Editing a nanobody against an archaeal copper-binding protein

The target, a copper-binding protein from Archaea: MKKAAILLALLFLASCAEELPPSPPAPGETTPVQTGQLTEVTIEGFAFNPPVVTIRAGESVRFKNLDRVTHTATGDSFDTGPLASGESKEITFDTPGTYDYICTPHPNMKGKIVVQ

The starting nanobody, numbered sequentially along its chain: QVQLVESGGGSVQAGGSLRLSCAASGSISSIFRMAWFRQAPGKGREGVAVIGRGTAIYDAVKGRFTISQDNAKNTLYLQMNSLKPEDTAMYYCAAETLVFTVRPPGDLRNYKYWGQGTQVTVSS

Computed backbone of the complex, before any changes:
């Protein structure tokens, strides 16, 4: 049993508790990259909440797992990978379109991102 | 980390065929999408074919090239038929890991890992 690795992971998980990424506030950044609005989809009760979101191109969705079991948000064009309980992942959508997705281990869990 | 090694390049007369291979090793379970790109001398690198949760073949080679994979061997293939002199290029295998930004599949910025390339030369 590799208990030492678990202890190190707990320390990293505590660091991740402050994982709201800072907006890049730096003046003088001339790139066209303006971080758009961040929309959160929570995963709770074996469901994506809300199940349908609409965002504009260049905006991001944060998927946050509030269930105790591992979930994914997996579509043809993106995949968060496994999200353990409490984990989150941000996906940026640069291209307009409709992006259907599921949780891979729980394929009846369905969601949709509409990007305008 | 993912390593990609291409093979199967060479010289062929116009109308001939070649099959390129790309062996993937390392953390290959993290691969979301794989692709073939090519770069002719003096030109930019362009997409040839993409495989992942669907297959895309780009217009210049549509009907002549086929992308496929053998998951048991962790190998990506590009079957190149009816080769033309304009197909002469360095061919690169590329892999995209977990997606943080959704872009068109031919966008070079999607691909974190690249092979060293294999030369294809088609003489008239």
């Amino acid at each position: 049993m590799k208990k030492a690795a678990i202890l190190l992971a707990l320390l990293f998980l505590a660091s991740c508790a402050e994982e709201l990424p800072p907006s890049p506030p730096a003046p003088g950044e001339t790139t066209p990259v303006q971080t758009g609005q961040l929309t959160e989809v929570t995963i709770e009760g074996f469901a994506f909440n809300p199940p349908v979101v609409t965002i504009r191109a260049g905006e991001s969705v944060r998927f946050k797992n509030l269930d105790r079991v591992t979930h994914t948000a997996t579509g043809d064009s993106f995949d968060t990978g496994p999200l353990a309980s409490g984990e989150s992942k941000e996906i940026t959508f640069d291209t307009p379109g409709t992006y259907d997705y599921i949780c891979t281990p729980h394929p009846n869990m369905k969601g949709k991102i509409v990007v305008q | 980390q993912v390593q990609l090694v291409e093979s199967g390049g060479g010289s062929v007369q116009a109308g001939g065929s070649l099959r390129l291979s790309c062996a993937a090793s390392g953390s290959i379970s993290s691969i979301f999408r794989m692709a073939w790109f090519r770069q002719a001398p003096g030109k930019g690198r362009e997409g040839v074919a993409v495989i992942g949760r669907g297959t895309a073949i780009y217009d210049a080679v549509k009907g002549r090239f086929t992308i496929s994979q053998d998951n048991a061997k962790n190998t990506l293939y590009l079957q190149m038929n009816s080769l033309k002199p304009e197909d002469t290029a360095m061919y690169y295998c590329a892999a995209e890991t977990l997606v943080f930004t959704v872009r068109p599949p031919g966008d070079l910025r999607n691909y974190k890992y690249w092979g060293q390339g294999t030369q294809v030369t088609v003489s008239s």

Every structure and outcome here is a computed prediction, not a laboratory measurement.

1. The binder's F32, in CDR1, rests against target S77, F78 and D79. In CDR3, F100 shares a backbone hydrogen bond with target T92, and T101 lies against T92 and D94. How is F32→Y/F100→T/T101→V expected to bind relative to the baseline, the best design so far? Binding is likely impaired, and the edits are dropped. No reliable pose emerges. A new hydroxyl at 32 may fit poorly, but the three edits cannot be judged separately.

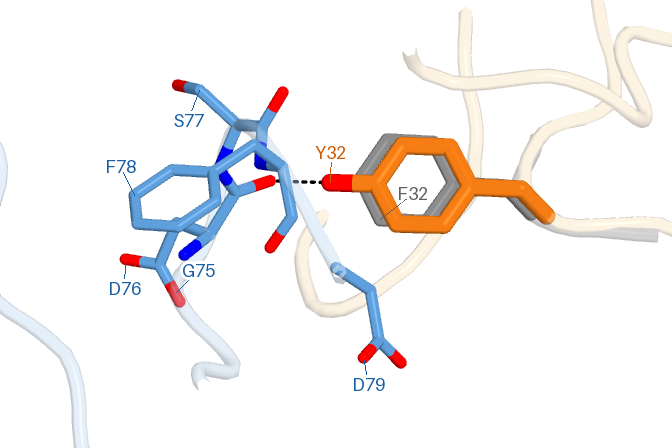
F32→Y near target S77, F78 and D79, with the old side chain gray, the new one orange and the target's residues blue. Each close-up shows one of several predicted models, with close polar atoms joined by dashes; the discussion ignores those that don't recur across predictions.

2. In CDR3, L98 has no steady hold on the target, while T101 meets target T92 and D94. After L98→E/T101→V, is the binder predicted to bind more or less avidly? Far more avidly, and this becomes the baseline. The pose shifts, V101 keeps the same partners, and the binder's V99 gains a backbone hydrogen bond to target K89. E98 makes no steady contact. Valine favors an extended backbone and may steady the pairing with the target's strand, though either edit could be responsible.

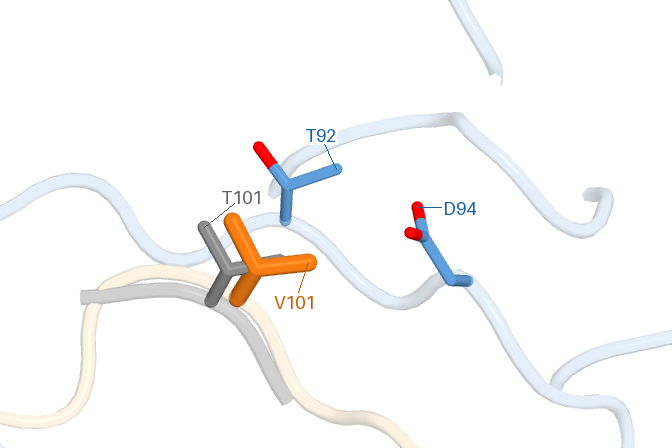
T101→V beside target T92 and D94, with the old binder laid onto the new pose.

3. Farther along CDR3, neither L108 nor N110 stays in touch with the target. What does L108→T/N110→S do to the predicted strength of the complex? It weakens it, so the baseline stands. The pose moves, but the new residues also lack steady partners, and contacts do not explain the loss.

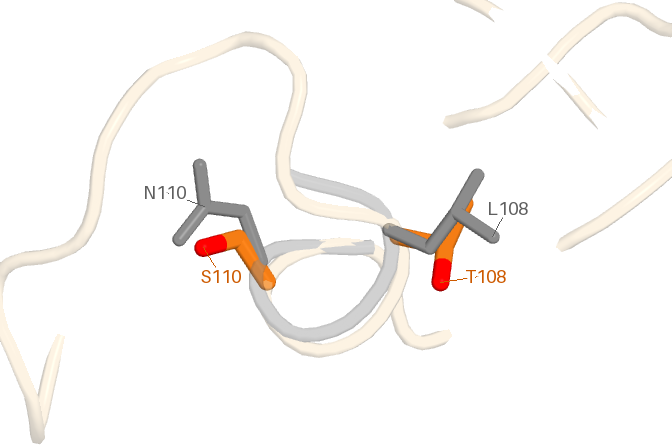
L108→T/N110→S, with the old binder laid onto the new pose and no target residue close enough to draw.

4. Y111 and Y113, at the end of CDR3, have no lasting target contact. What should we expect of Y111→K/Y113→N relative to the baseline? Binding is likely much impaired, and both tyrosines stay. The variant finds no dependable placement. Aromatic rings at a loop's base often brace it against the nanobody's body, and that support may have been lost.

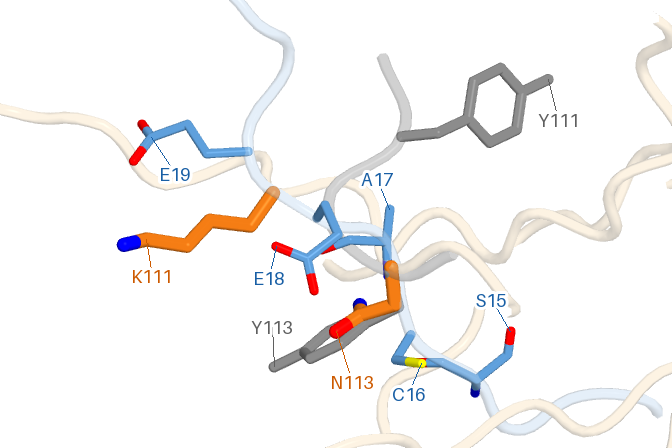
Y111→K/Y113→N near target S15 through E19, with the variant laid onto the earlier design's pose.

5. S30 in CDR1 and I51 in CDR2 both lack regular partners on the target. Does S30→Y/I51→V make the modelled binding more or less avid? Apparently neither, so the edits are not kept. Neither new side chain engages the target. The pose shifts and the binder's P104 loses its contact with target T95, at no evident net cost.

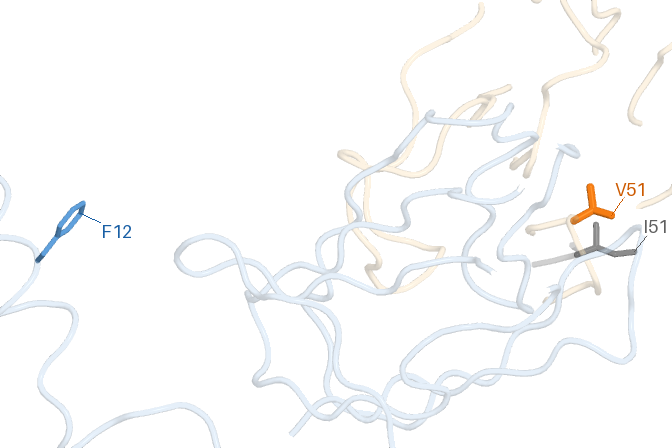
I51→V, with target F12 drawn.

6. S29 and I31 in CDR1, like Y111 in CDR3, form no stable target contacts. What does S29→G/I31→L/Y111→T do to the computed strength of the complex? It weakens it greatly, leaving no trustworthy pose, and the baseline holds. Y111 has now been replaced in two heavy losses, which suggests a supporting role, although glycine could also loosen CDR1.

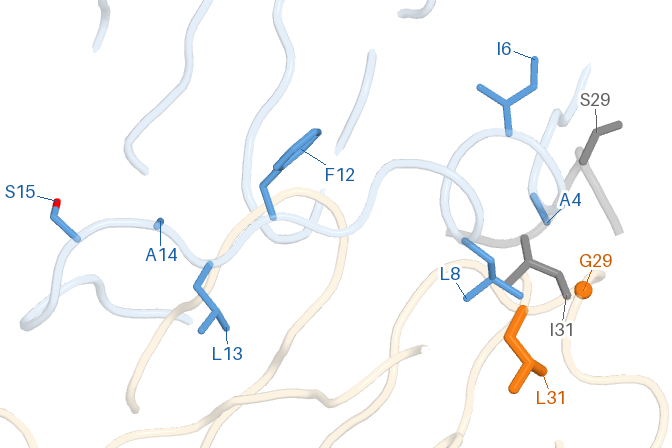
S29→G/I31→L, with target residues including F12, L13, A14 and S15.

7. I28 in CDR1 and K112 in CDR3 are also without steady target partners. Where is I28→L/K112→R expected to stand against the baseline? It is likely comparable, and is not carried forward. The pose moves, yet neither replacement gains a contact. One keeps its hydrophobic character and the other its positive charge, which may be why little changes.

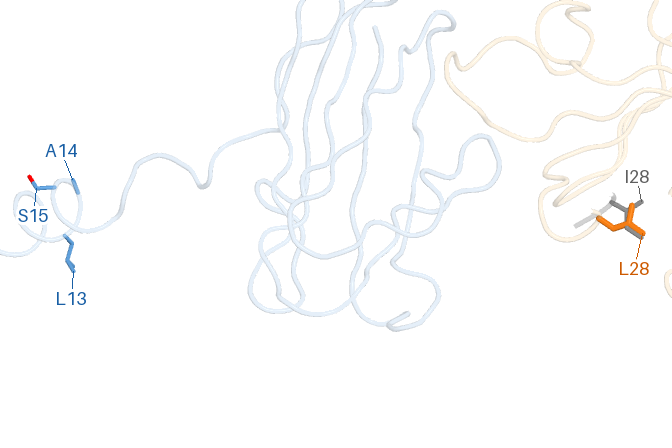
I28→L, with target L13, A14 and S15.

8. R53, in CDR2, lies against target T74 and D76, hydrogen-bonds to the backbone of G75 and forms a salt bridge with D79. I28 and L108 have no steady partners. After I28→V/R53→Y/L108→I, is predicted binding more or less avid? Far less avid, and the edits are discarded. In the shifted pose Y53 retains only the contact with D76, and the binder's P104 leaves target T95. Losing a positive charge beside this acidic loop is the likeliest cause, since tyrosine cannot replace the salt bridge.

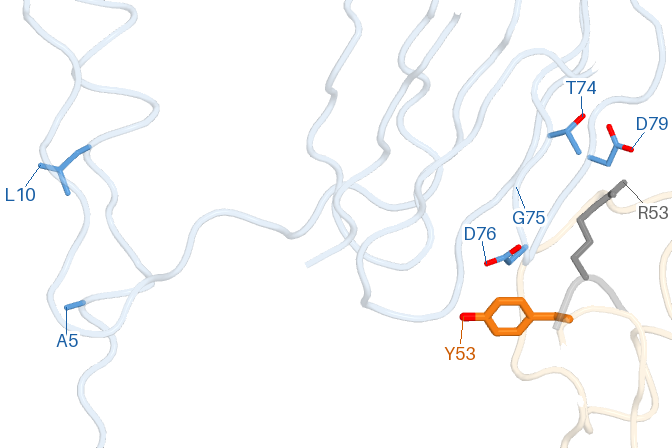
R53→Y beside target T74, G75, D76 and D79.

9. The binder's V102 nestles among target F78, F93 and Y99, its backbone hydrogen-bonded to that of T92 and D94. I28 and E98 make no steady contact. What does I28→W/E98→W/V102→Y do to the modelled complex? It weakens it severely, and the baseline remains. No credible pose is found. Tyrosine may be too large for that aromatic pocket, though the two tryptophans could do harm of their own.

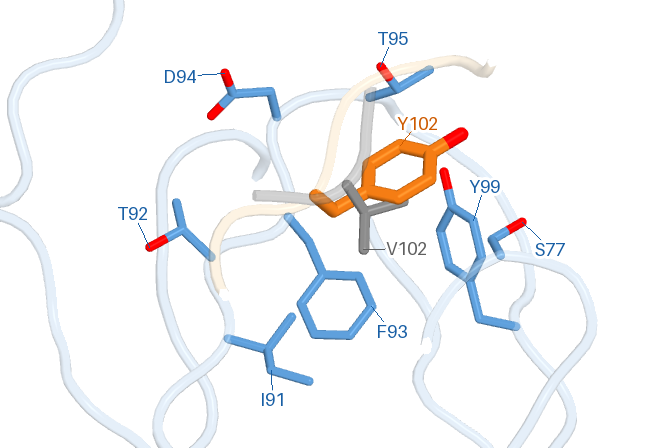
V102→Y near target T92, F93, D94 and Y99, with the variant laid onto the earlier design's pose.

10. T55, in CDR2, has no steady partner. F100 leans on target K89 and pairs its backbone with T92, while P104 rests on target T95. What is the expected outcome of T55→R/F100→T/P104→R? Binding is likely improved, and all three enter the baseline. The pose shifts, R55 forms a salt bridge with target D76, and R104 makes a backbone hydrogen bond to T95. T100 gives up K89 but keeps the T92 bond, and R53 loses its packing against D76. Added positive charge plausibly suits this acidic surface, though no edit is tested alone.

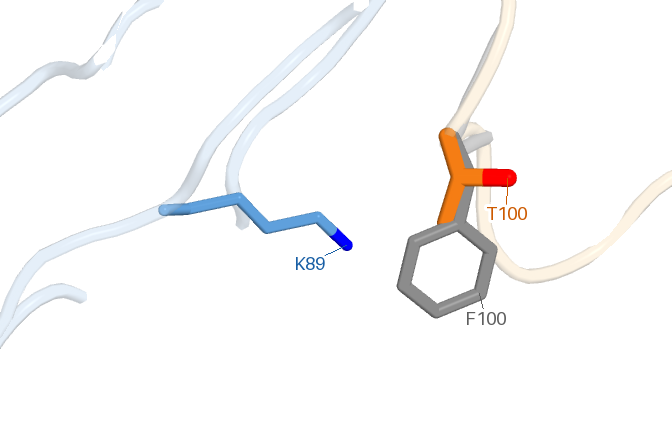
F100→T beside target K89.

11. The binder's R53 now has a salt bridge with target D76, and T100 and R104 make backbone hydrogen bonds to target T92 and T95. Following R53→G/T100→G/R104→P, should the binder hold on more or less avidly? Much less avidly, the prediction suggests, so nothing is kept. G100 preserves its bond, but G53 only grazes D76 and P104 only grazes T95. The pose shifts and the binder's V99 loses its bond to target K89. Losing two arginines and loosening the paired strand could both contribute.

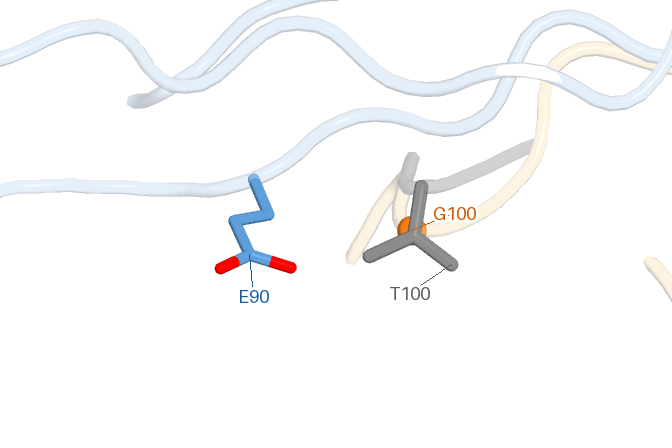
T100→G near target E90, with the old binder laid onto the new pose.

12. R53 pairs its charge with target D76, and V102 sits among target S77, F78, F93 and Y99 while bonding to the T92 and D94 backbone. How does R53→Y/V102→L affect the predicted strength of the complex? It weakens it sharply, and the baseline is unchanged. The binder cannot be placed reliably. One edit removes a charge and the other enlarges a closely surrounded side chain, and either might be enough.

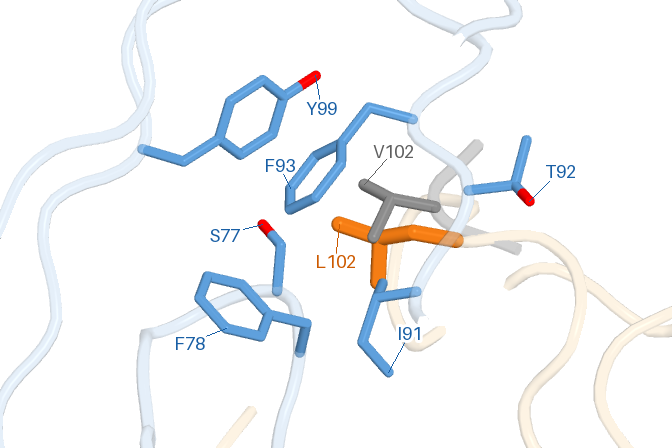
V102→L among target S77, F78, F93 and Y99.

13. The binder's R55 forms a salt bridge with target D76, and V101 lies along target T92 and D94. How is R55→Y/V101→G expected to compare with the baseline? Binding is likely much impaired, and both edits are set aside. No convincing pose results. Glycine offers no side chain for packing and probably makes the strand floppier, while tyrosine gives up the charge pairing.

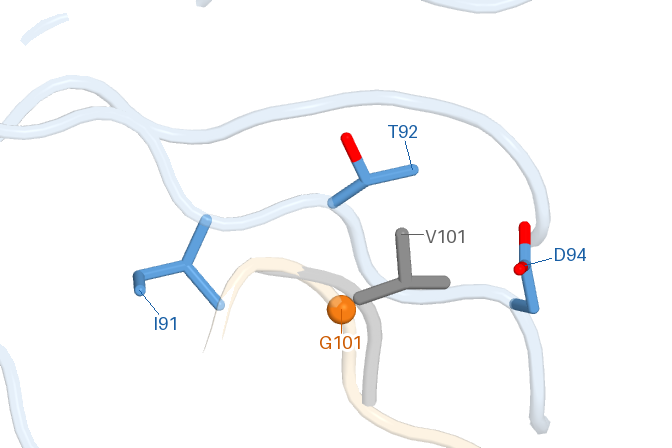
V101→G beside target I91, T92 and D94.

14. The binder's R53 and R103 form salt bridges with target D76 and D94, respectively. With R53→Y/R103→S, is the computed binding more or less avid? Far less avid, so both arginines stay. There is no dependable pose to inspect. Removing positive charge opposite two separate acidic loops is a plausible cause, though each edit's share is unknown.

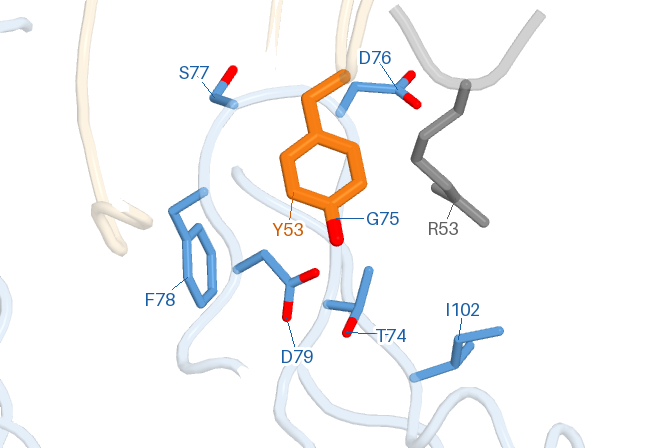
R53→Y near target T74 through D79, with the variant laid onto the earlier design's pose.

15. I57, in CDR2, just brushes target D76, and G106, in CDR3, has no steady contact. What does I57→R/G106→D do to the predicted strength of the complex? It strengthens it, and the pair joins the baseline. R57 lies against D76 and forms a salt bridge with it, whereas D106 finds no steady partner. The arginine is the more evident explanation, since it puts a complementary charge where a hydrocarbon faced an acid, but an indirect effect of D106 remains possible.

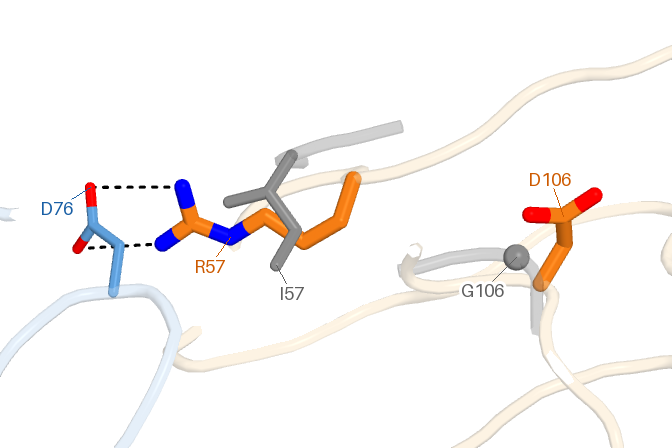
I57→R/G106→D, with target D76.

16. F32 covers target S77, F78 and D79. V102 sits against target F78, F93 and Y99, with backbone bonds to T92, D94 and T95. What binding should we expect from F32→L/V102→L? It is likely far below the baseline, which stands. L32 keeps only a glancing contact with D79. L102 stays in the pocket and also reaches S77, but loses the T95 bond, and the binder's R103 loses its salt bridge to target D94. Leucine may be a poor substitute for the flat ring at 32, and bulky enough at 102 to nudge the loop.

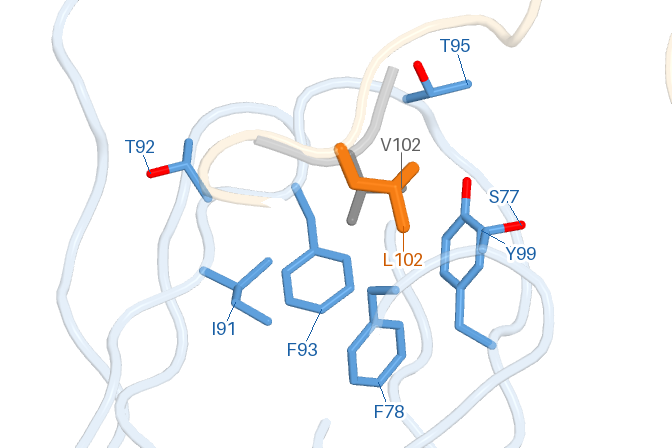
V102→L among target F78, F93, T95 and Y99.

17. Again F32 rests on target S77, F78 and D79, while T100 pairs its backbone with target T92. After F32→Y/T100→F, is the binder predicted to bind more or less avidly? Much less avidly, and neither edit is retained. Y32 hydrogen-bonds to the backbone of target D76 and F78 and still meets S77 and F78, but no longer D79. F100 keeps the T92 bond and leans on target K89. However, the pose shifts, and the salt bridge that the baseline has between the binder's E98 and K89 disappears. The new contacts may come at the price of a poorer overall fit.

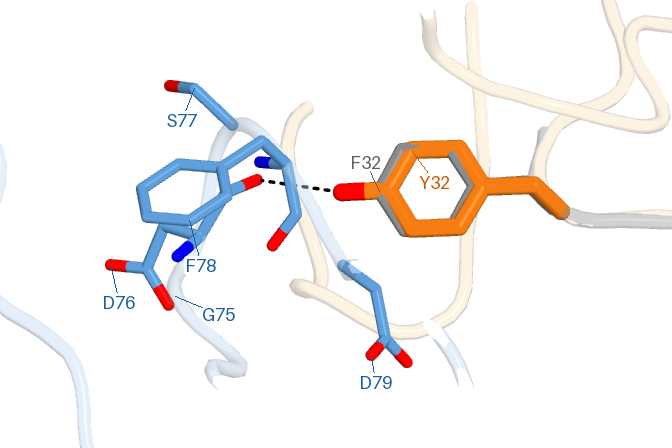
F32→Y beside target G75 through D79, with the old binder laid onto the new pose.

18. F32 lies on target S77, F78 and D79, R53 bonds to the target's G75 backbone and forms a salt bridge with D79, and R104 has a backbone bond to target T95. What does F32→Y/R53→Y/R104→S do to the modelled strength of the complex? It weakens it greatly, and the baseline holds. S104 keeps its bond, but in the shifted pose Y32 merely skims D79, while Y53 lies against D76, S77 and F78. The binder's R57 loses its hold on D76. Y53 seems to take over the ring's former seat, at the cost of the salt bridges to this loop.

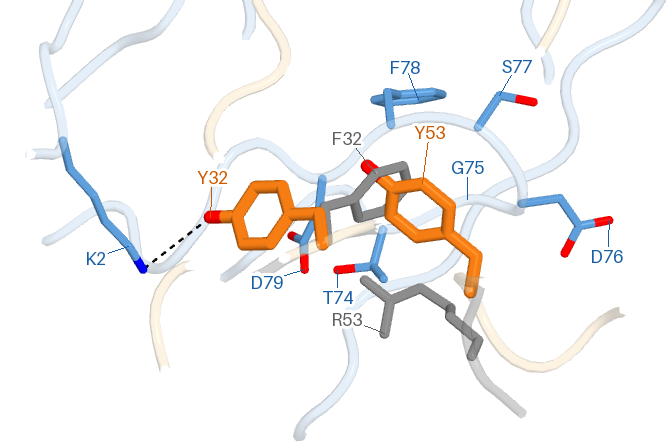
F32→Y/R53→Y beside target T74 through D79.

The best design comes from trial 15, carries T55→R/I57→R/L98→E/F100→T/T101→V/P104→R/G106→D, and is predicted to bind far better than the start: QVQLVESGGGSVQAGGSLRLSCAASGSISSIFRMAWFRQAPGKGREGVAVIGRGRARYDAVKGRFTISQDNAKNTLYLQMNSLKPEDTAMYYCAAETEVTVVRRPDDLRNYKYWGQGTQVTVSS

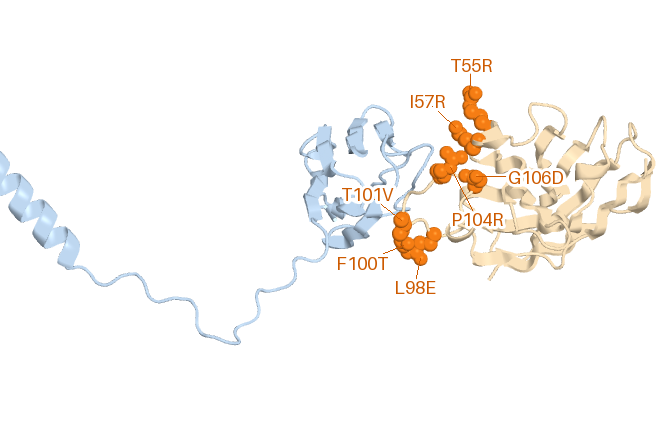
The whole final complex, with the target pale blue, the binder pale orange and side chains that differ from the start as orange spheres.

What does this target want from a binder? The predictions favor an extended CDR3 whose backbone, at 100, 102 and 104, hydrogen-bonds to the target's T92–T95 stretch. Threonine at 100 and valine at 101, both branched near the backbone, suit this pairing. The binder's V102 supplies a compact hydrophobic side chain for target F78, F93 and Y99, while its V99 and F32 also lie against target F78.

Around that core, the predictions favor complementary charge: the binder's R53 opposite target D79, R57 opposite D76, R103 opposite D94, and E98 opposite K89. R55 is retained, though its salt bridge is absent from the final interface.

They disfavor larger side chains at binder position 102, tyrosine or leucine at 32, loss of the arginines at 53 and 103, glycine in the paired strand, and replacing Y111 even though it has no steady target contact. Every trial combines edits, so these preferences remain inferences, best supported where losses recur, as at 32, 53 and 102.